Biochemist: A phenylalanine sits on a helix of our target, a DUF6510 family protein from Microbacteriaceae, and an 80-residue minibinder is designed to lie against it.

The target sequence is MSTRLDGNALAGPMSEIFGRDMTAVIGRCRNCGDASELARTMVYPDAPGIVVRCPGCREVLFTLVHARGRTLIGFGTIAGLQG

The starting binder is GFHMEIENKKDYLILRLEMDGKKMVLIFKKIKNGFLPVKLILEKKYRKKYSKIIQIILSIAFSFSEEELKELVDEIKKLQ

The predicted pose of the binder on its target:
Amino acid sequence: MSTRLDGNALAGPMSEIFGRDMTAVIGRCRNCGDASELARTMVYPDAPGIVVRCPGCREVLFTLVHARGRTLIGFGTIAGLQG
Amino acid sequence: GFHMEIENKKDYLILRLEMDGKKMVLIFKKIKNGFLPVKLILEKKYRKKYSKIIQIILSIAFSFSEEELKELVDEIKKLQ
Repeated sequence: MSTRLDGNALAGPMSEIFGRDMTAVIGRCRNCGDASELARTMVYPDAPGIVVRCPGCREVLFTLVHARGRTLIGFGTIAGLQG
Repeated sequence: GFHMEIENKKDYLILRLEMDGKKMVLIFKKIKNGFLPVKLILEKKYRKKYSKIIQIILSIAFSFSEEELKELVDEIKKLQ
């Protein structure tokens, strides 16, 4: 059963990457032009990681997988972080 | 140390970095008007140096031109 979380679920994973809370940072979507705080994104746990989707168009903004001591970021429609 | 290799494949450009004993791989897909970032692989848990590189990648709204890719490489070299 797939469970949707809001972008506050990104606080831990993104702070590990960026060294600070990223949930108030604006993420831009190149597919629909949405510019919203990461806290407002739709976050889906999807083994082997998470899928983060645009709140405006539901396209994948990016994916994040942590496995075997590595962090893998897959870029979808994410086109900027501002803040 | 710092070490960087650029691997130019038919459909992909692969940037391989090693900084302070940590490895990073950045993969671009070649497209008509430049280089589209598609994957970033970070060895082990994050270090703050990598966050600047990720922010630079994401500051580009679309694909990277050759000139923008050169600028990214120059910014990476400054993180030593």

How do they meet?

Structural biologist: The binder's fourth strand pairs with a target strand, making backbone hydrogen bonds to T71, I73 and F75. The binder's helix covers that phenylalanine, F18, and reaches toward target L81. All structures and binding effects here are computed, and none has been tested experimentally.

Biochemist: Take S51M. The serine, on the binder's helix, rests against target F18. Is predicted affinity intact?

Structural biologist: Yes, it is about the same. The binder settles in a different pose, however, where methionine finds no lasting contact. We keep the starting sequence as the working design, the one each variant is built from and compared with.

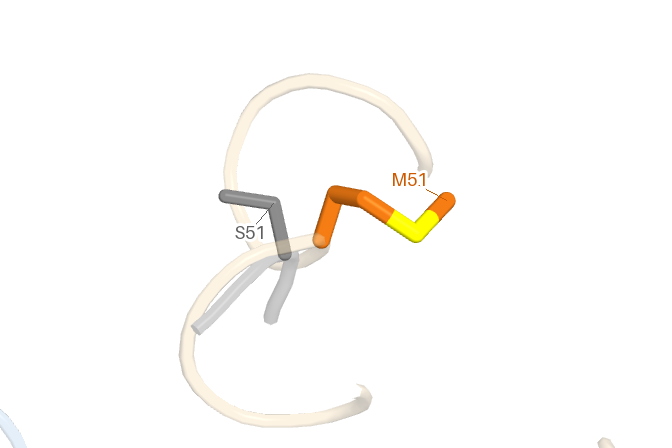
S51M with the old binder overlaid on the new pose, old side chain gray and new orange; target residues, blue in these close-ups, are too distant to appear. Throughout, dashed lines are the polar contacts of just the one model drawn; the discussion ignores those that don't recur across predictions.

Biochemist: Q55, a turn along the helix, also touches target F18. Does Q55W reduce predicted binding?

Structural biologist: No, it increases it. Tryptophan keeps F18 and reaches target M22, V25 and L81, probably because its broad ring covers a hydrophobic patch that glutamine cannot span. Binder P37 also picks up target F75, and binder L42 meets I17. Q55W enters the working design.

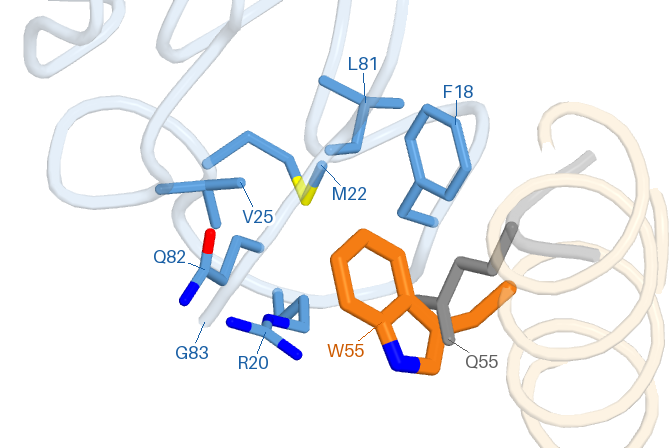
Q55W among target residues including F18, M22, V25 and L81.

Biochemist: Binder K45 sits in a loop, without a persistent target contact. Is K45V likely to make the binder stickier?

Structural biologist: No, binding is likely unchanged. Valine doesn't engage the target either, so there seems little to gain or lose. K45 stays.

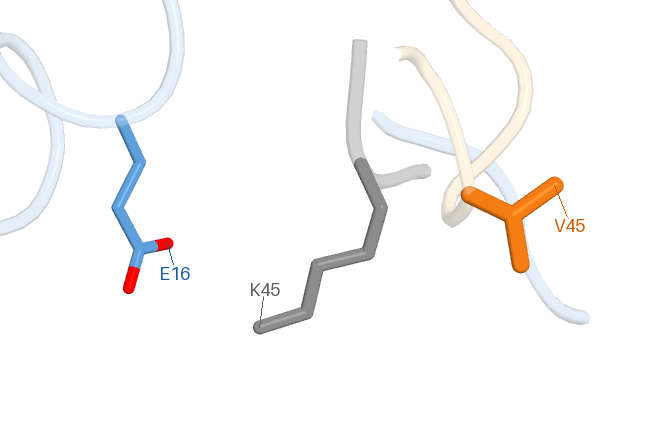
K45V near target E16.

Biochemist: Next is L36R/P37L/S51L. On the binder's strand, L36 grazes target R30 and P37 lies against F75, while S51 touches F18. Is the prediction a gain, loss or wash?

Structural biologist: A large loss, with no reliable placement of the binder. Arginine might repel R30, or either leucine might disturb the fit, but these effects can't be separated. None of the substitutions is kept.

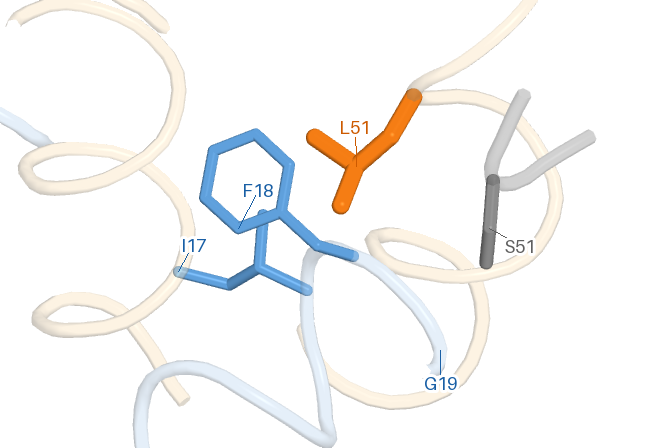
S51L overlaid on the earlier pose, beside target I17, F18 and G19.

Biochemist: L36M replaces only that leucine skimming target R30. Is binding lost in the model?

Structural biologist: No, it's preserved. Methionine lies more fully against R30, and binder K44 meets target R70, but the extra contact brings no clear benefit. The working design keeps L36.

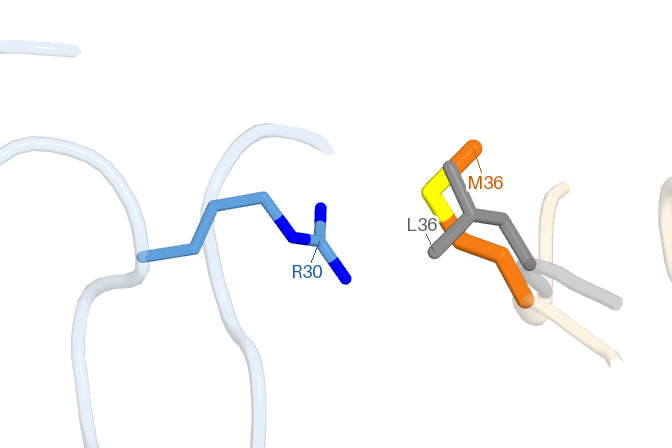
L36M beside target R30.

Biochemist: S51E puts an acid in place of the serine against target F18. Does it leave predicted affinity intact?

Structural biologist: No, affinity is predicted to drop. As with methionine, the pose changes and the residue loses hold of the target. Longer side chains may not fit the original arrangement, and a charge beside F18 could add a cost that methionine avoids. S51 stays.

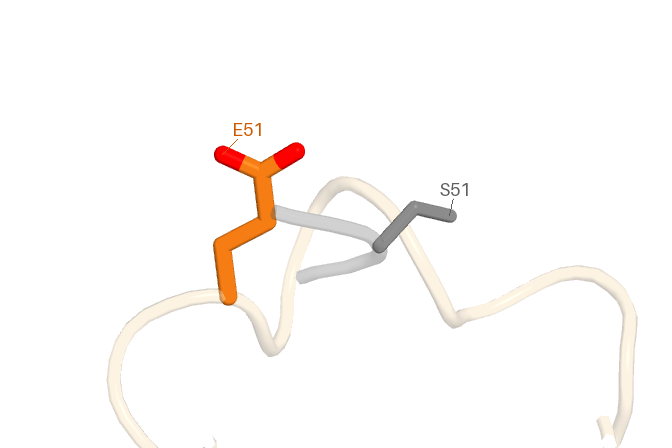
S51E with the old binder overlaid on the new pose, and no target residue near enough to draw.

Biochemist: Binder W55 spans target F18, M22, V25 and L81. Does W55T reduce modelled binding?

Structural biologist: Yes, it does. Threonine only brushes F18. Binder L58 gains target L81, but binder L42 loses I17, and the binder's F62 loses I78 and G80. Both glutamine and threonine fare worse than tryptophan, suggesting this patch rewards a large nonpolar surface. We retain W55.

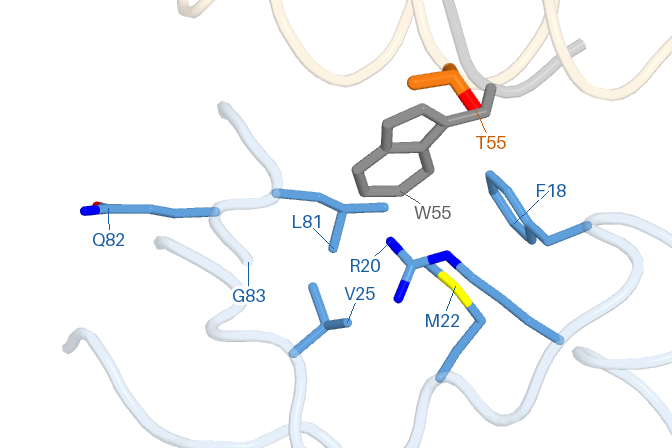
W55T facing target F18, M22, V25 and L81.

Biochemist: Its helix neighbor I54 also leans on target F18. Is I54F likely to make the binder stickier?

Structural biologist: No, likely far less sticky. No dependable bound arrangement emerges, so there are no new contacts to read. My inference is that a rigid ring fits poorly in the space isoleucine occupies. I54 remains.

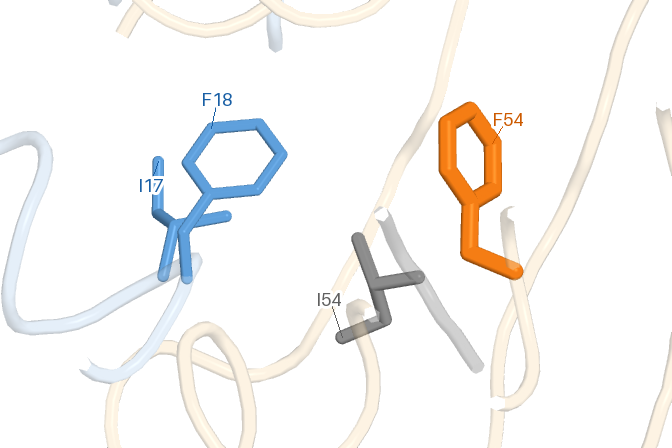
I54F overlaid on the earlier pose, beside target I17 and F18.

Biochemist: Now K39Q/L40I/A61D. On the binder's strand, K39 grazes target I73 and F75, while L40 nestles against both and makes a backbone hydrogen bond with I73. A61, in a loop, has no regular contact. Gain, loss or wash in the prediction?

Structural biologist: Gain. I40 keeps leucine's contacts, Q39 lightly touches target L72, I73 and F75, and D61 brushes A79. Binder I57 now meets F75, and binder L58 contacts L81 and forms a backbone hydrogen bond with it, although the binder's F62 loses G80. Isoleucine favors strands and may help seat the binder, but no substitution can be credited alone. All three are carried forward.

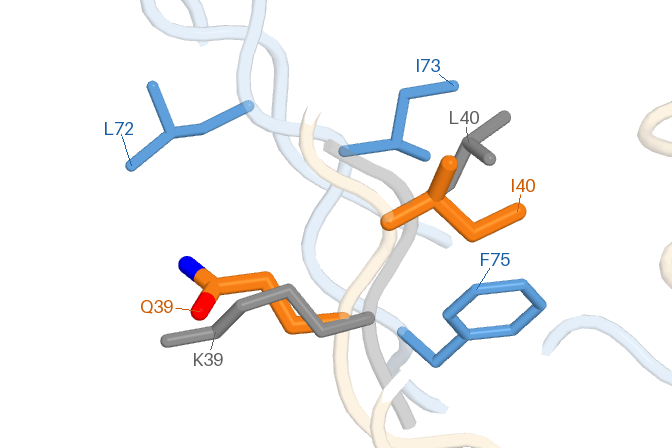
L40I and K39Q alongside target L72, I73 and F75.

Biochemist: Consider V38K/S51M/F62Y. Binder V38 makes a backbone hydrogen bond with target F75, S51 touches F18, and the binder's loop residue F62 rests on R30. Is predicted binding lost?

Structural biologist: Yes, it declines sharply, and the binder can't be placed with confidence. S51M alone was tolerated in an earlier background, which casts suspicion on the lysine, the tyrosine or the combination without settling it. The working design stands.

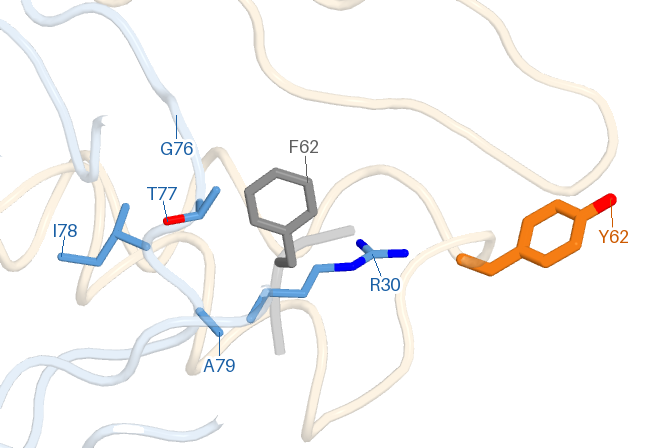
F62Y overlaid on the earlier pose, near target R30, T77, I78 and A79.

Biochemist: V38S changes just the valine whose backbone pairs with target F75. Is computed affinity intact?

Structural biologist: Yes, it is. Serine makes the same hydrogen bond, which needs only main-chain atoms, and that probably explains the tolerance. Binder R47 gains a salt bridge to target E16 and contact with I17, and binder K44 meets R70, without a net advantage. V38 stays.

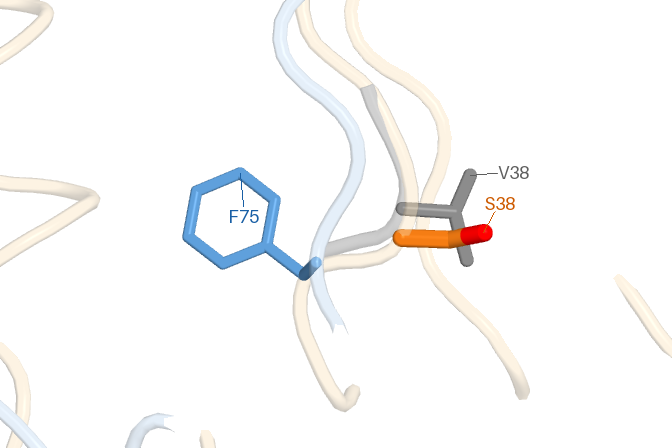
V38S beside target F75.

Biochemist: K44, in the loop after the binder's strand, makes a backbone hydrogen bond with target G69. Does K44E reduce predicted binding?

Structural biologist: No, binding holds in the model. Glutamate preserves that bond and lies against target H66, G69 and R70. An acid near arginine looks attractive, but no salt bridge appears, and the backbone seems to matter more than the charge. We keep K44.

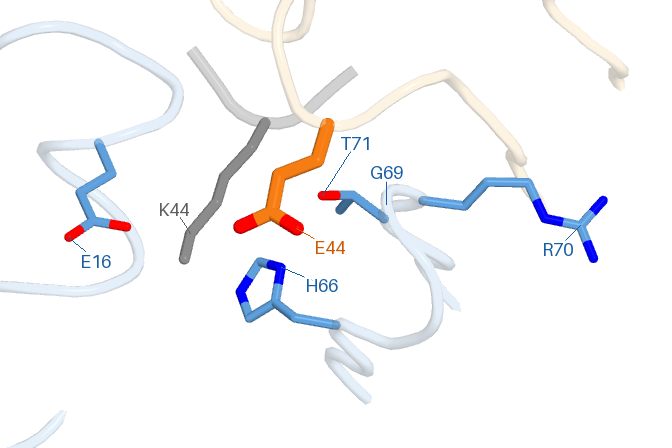
K44E near target H66, G69 and R70.

Biochemist: Then Q39M/I57L/S59K. Binder Q39 skims target L72, I73 and F75. On the helix, I57 sits against F75, and S59 brushes G80 and L81. Is this variant likely to be stickier?

Structural biologist: No, likely less sticky. M39 and K59 make only glancing contacts, and L57 no longer holds F75. Binder W55 also loses target L81, though L36 gains R30. Thinner hydrophobic packing could explain the decline, but I can't assign it to one substitution. The variant is set aside.

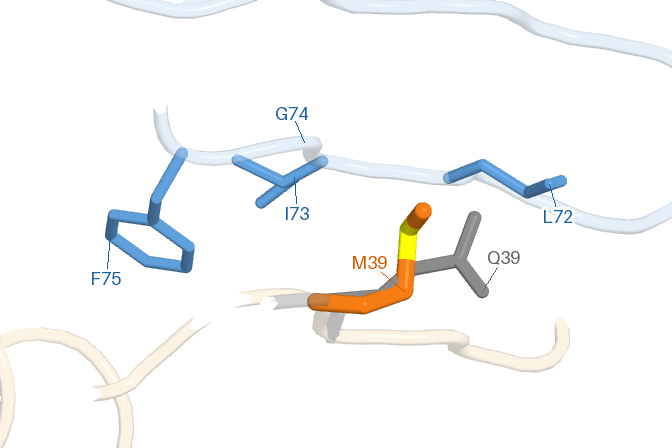
Q39M alongside target L72, I73, G74 and F75.

Biochemist: P37Y/I40V/I41P lies wholly in the binder's strand. P37 touches target F75, I40 pairs with I73 and contacts both I73 and F75, and I41 touches L72. What's the predicted verdict: gain, loss or wash?

Structural biologist: A heavy loss. The binder adopts another pose, and none of these positions stays engaged. Proline lacks an amide hydrogen and often disrupts sheets, making I41P a plausible culprit, though it isn't tested alone. We discard all three.

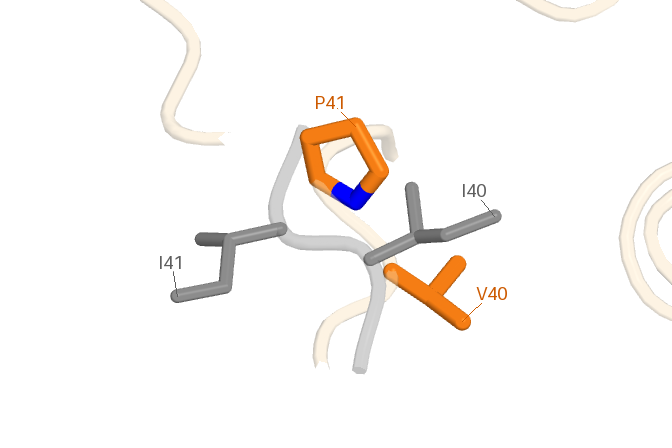
I40V and I41P with the old binder overlaid on the new pose, and no target residue within drawing range.

Biochemist: Binder loop residue Y46 now lies against target F18 and G19, with a backbone hydrogen bond to E16. Is modelled binding lost with Y46H?

Structural biologist: No, it's preserved, even though histidine makes no sustained contact. Binder S51 gains a hydrogen bond to the backbone of target I17, which may compensate, but the contacts don't fully explain the result. Y46 is retained.

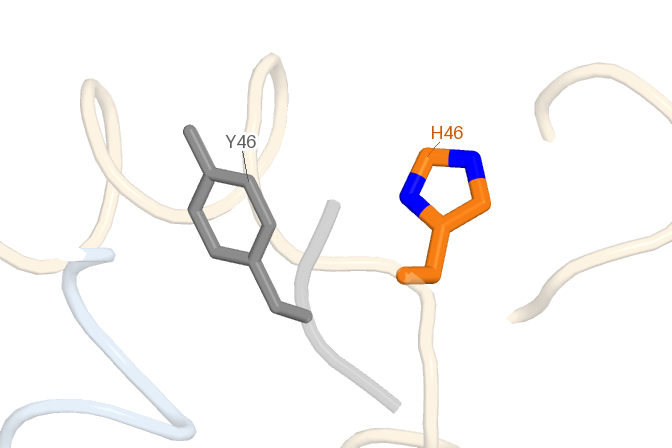
Y46H with the old binder overlaid on the new pose, and no target residue close enough to show.

Biochemist: L58, on the binder's helix, touches target F75 and L81 and makes a backbone hydrogen bond with L81. Does L58F leave predicted affinity intact?

Structural biologist: It actually increases in the model. Phenylalanine keeps those interactions and adds the target's F18, F62 and I73. The ring appears to fill a hydrophobic pocket between the target's helix and sheet more completely than leucine. Binder R47 also gains a salt bridge with E16 and contact with T71, while binder S51 leaves F18. L58F joins the working design.

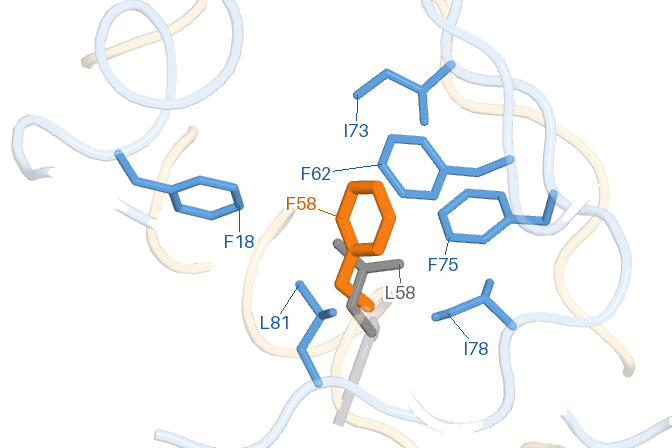
L58F among target F18, F62, I73, F75, I78 and L81.

Biochemist: Binder I54 now nestles among target I17, F18 and I73. Does I54H reduce predicted binding?

Structural biologist: Yes, greatly. Histidine still touches I17 and F18 and hydrogen-bonds to the I17 backbone, but loses I73. Binder I57 loses F75, R47 loses T71, and F58 loses the target's F62. The binder's own F62 gains F75, I78 and A79, evidently not enough. Since phenylalanine also fares badly, ring shape is probably a problem here, and burying polar atoms may add to it. I54 stays.

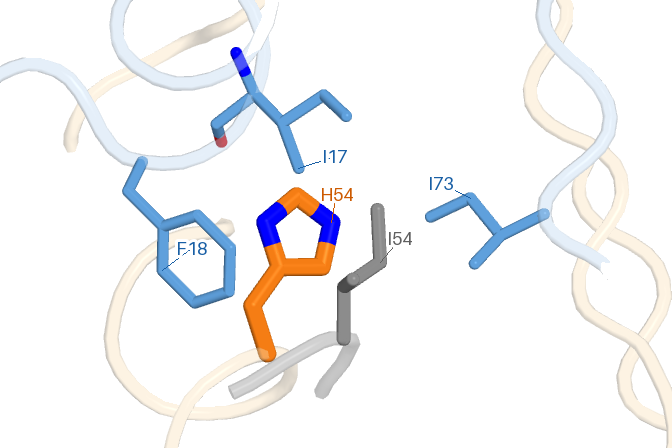
I54H beside target I17, F18 and I73.

Biochemist: Which design comes out best overall?

Structural biologist: The one carrying K39Q/L40I/Q55W/L58F/A61D. Its interface is confidently modelled, and its predicted binding is far better than the starting binder's.

Its sequence is GFHMEIENKKDYLILRLEMDGKKMVLIFKKIKNGFLPVQIILEKKYRKKYSKIIWIIFSIDFSFSEEELKELVDEIKKLQ

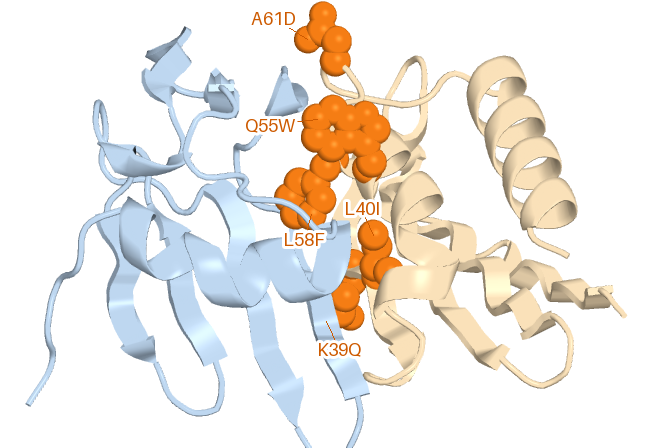
The final complex, target pale blue and binder pale orange, with side chains that differ from the start as orange spheres.

Biochemist: So what does this target want from a binder?

Structural biologist: The predictions favor an intact strand pairing beside a hydrophobic helix face. Binder positions 38, 40, 42 and 44 supply backbone hydrogen bonds to target F75, I73, T71 and G69, while nonpolar P37, I40 and I41 cover the target strand's side chains.

On the binder's helix, they favor large aromatics at 55 and 58: tryptophan across target F18, M22, V25 and L81, and phenylalanine reaching the target's F62, I73 and F75. Position 54 prefers a branched aliphatic side chain, isoleucine, against I17, F18 and I73. Binder I57 adds cover for F75, and R47 pairs with target E16. Positions 36, 38 and 44 through 46 each accept a single substitution without clear gain.

The predictions argue against rings at 54, a small polar residue at 55, glutamate at 51 and, less certainly, proline in the middle of the pairing strand.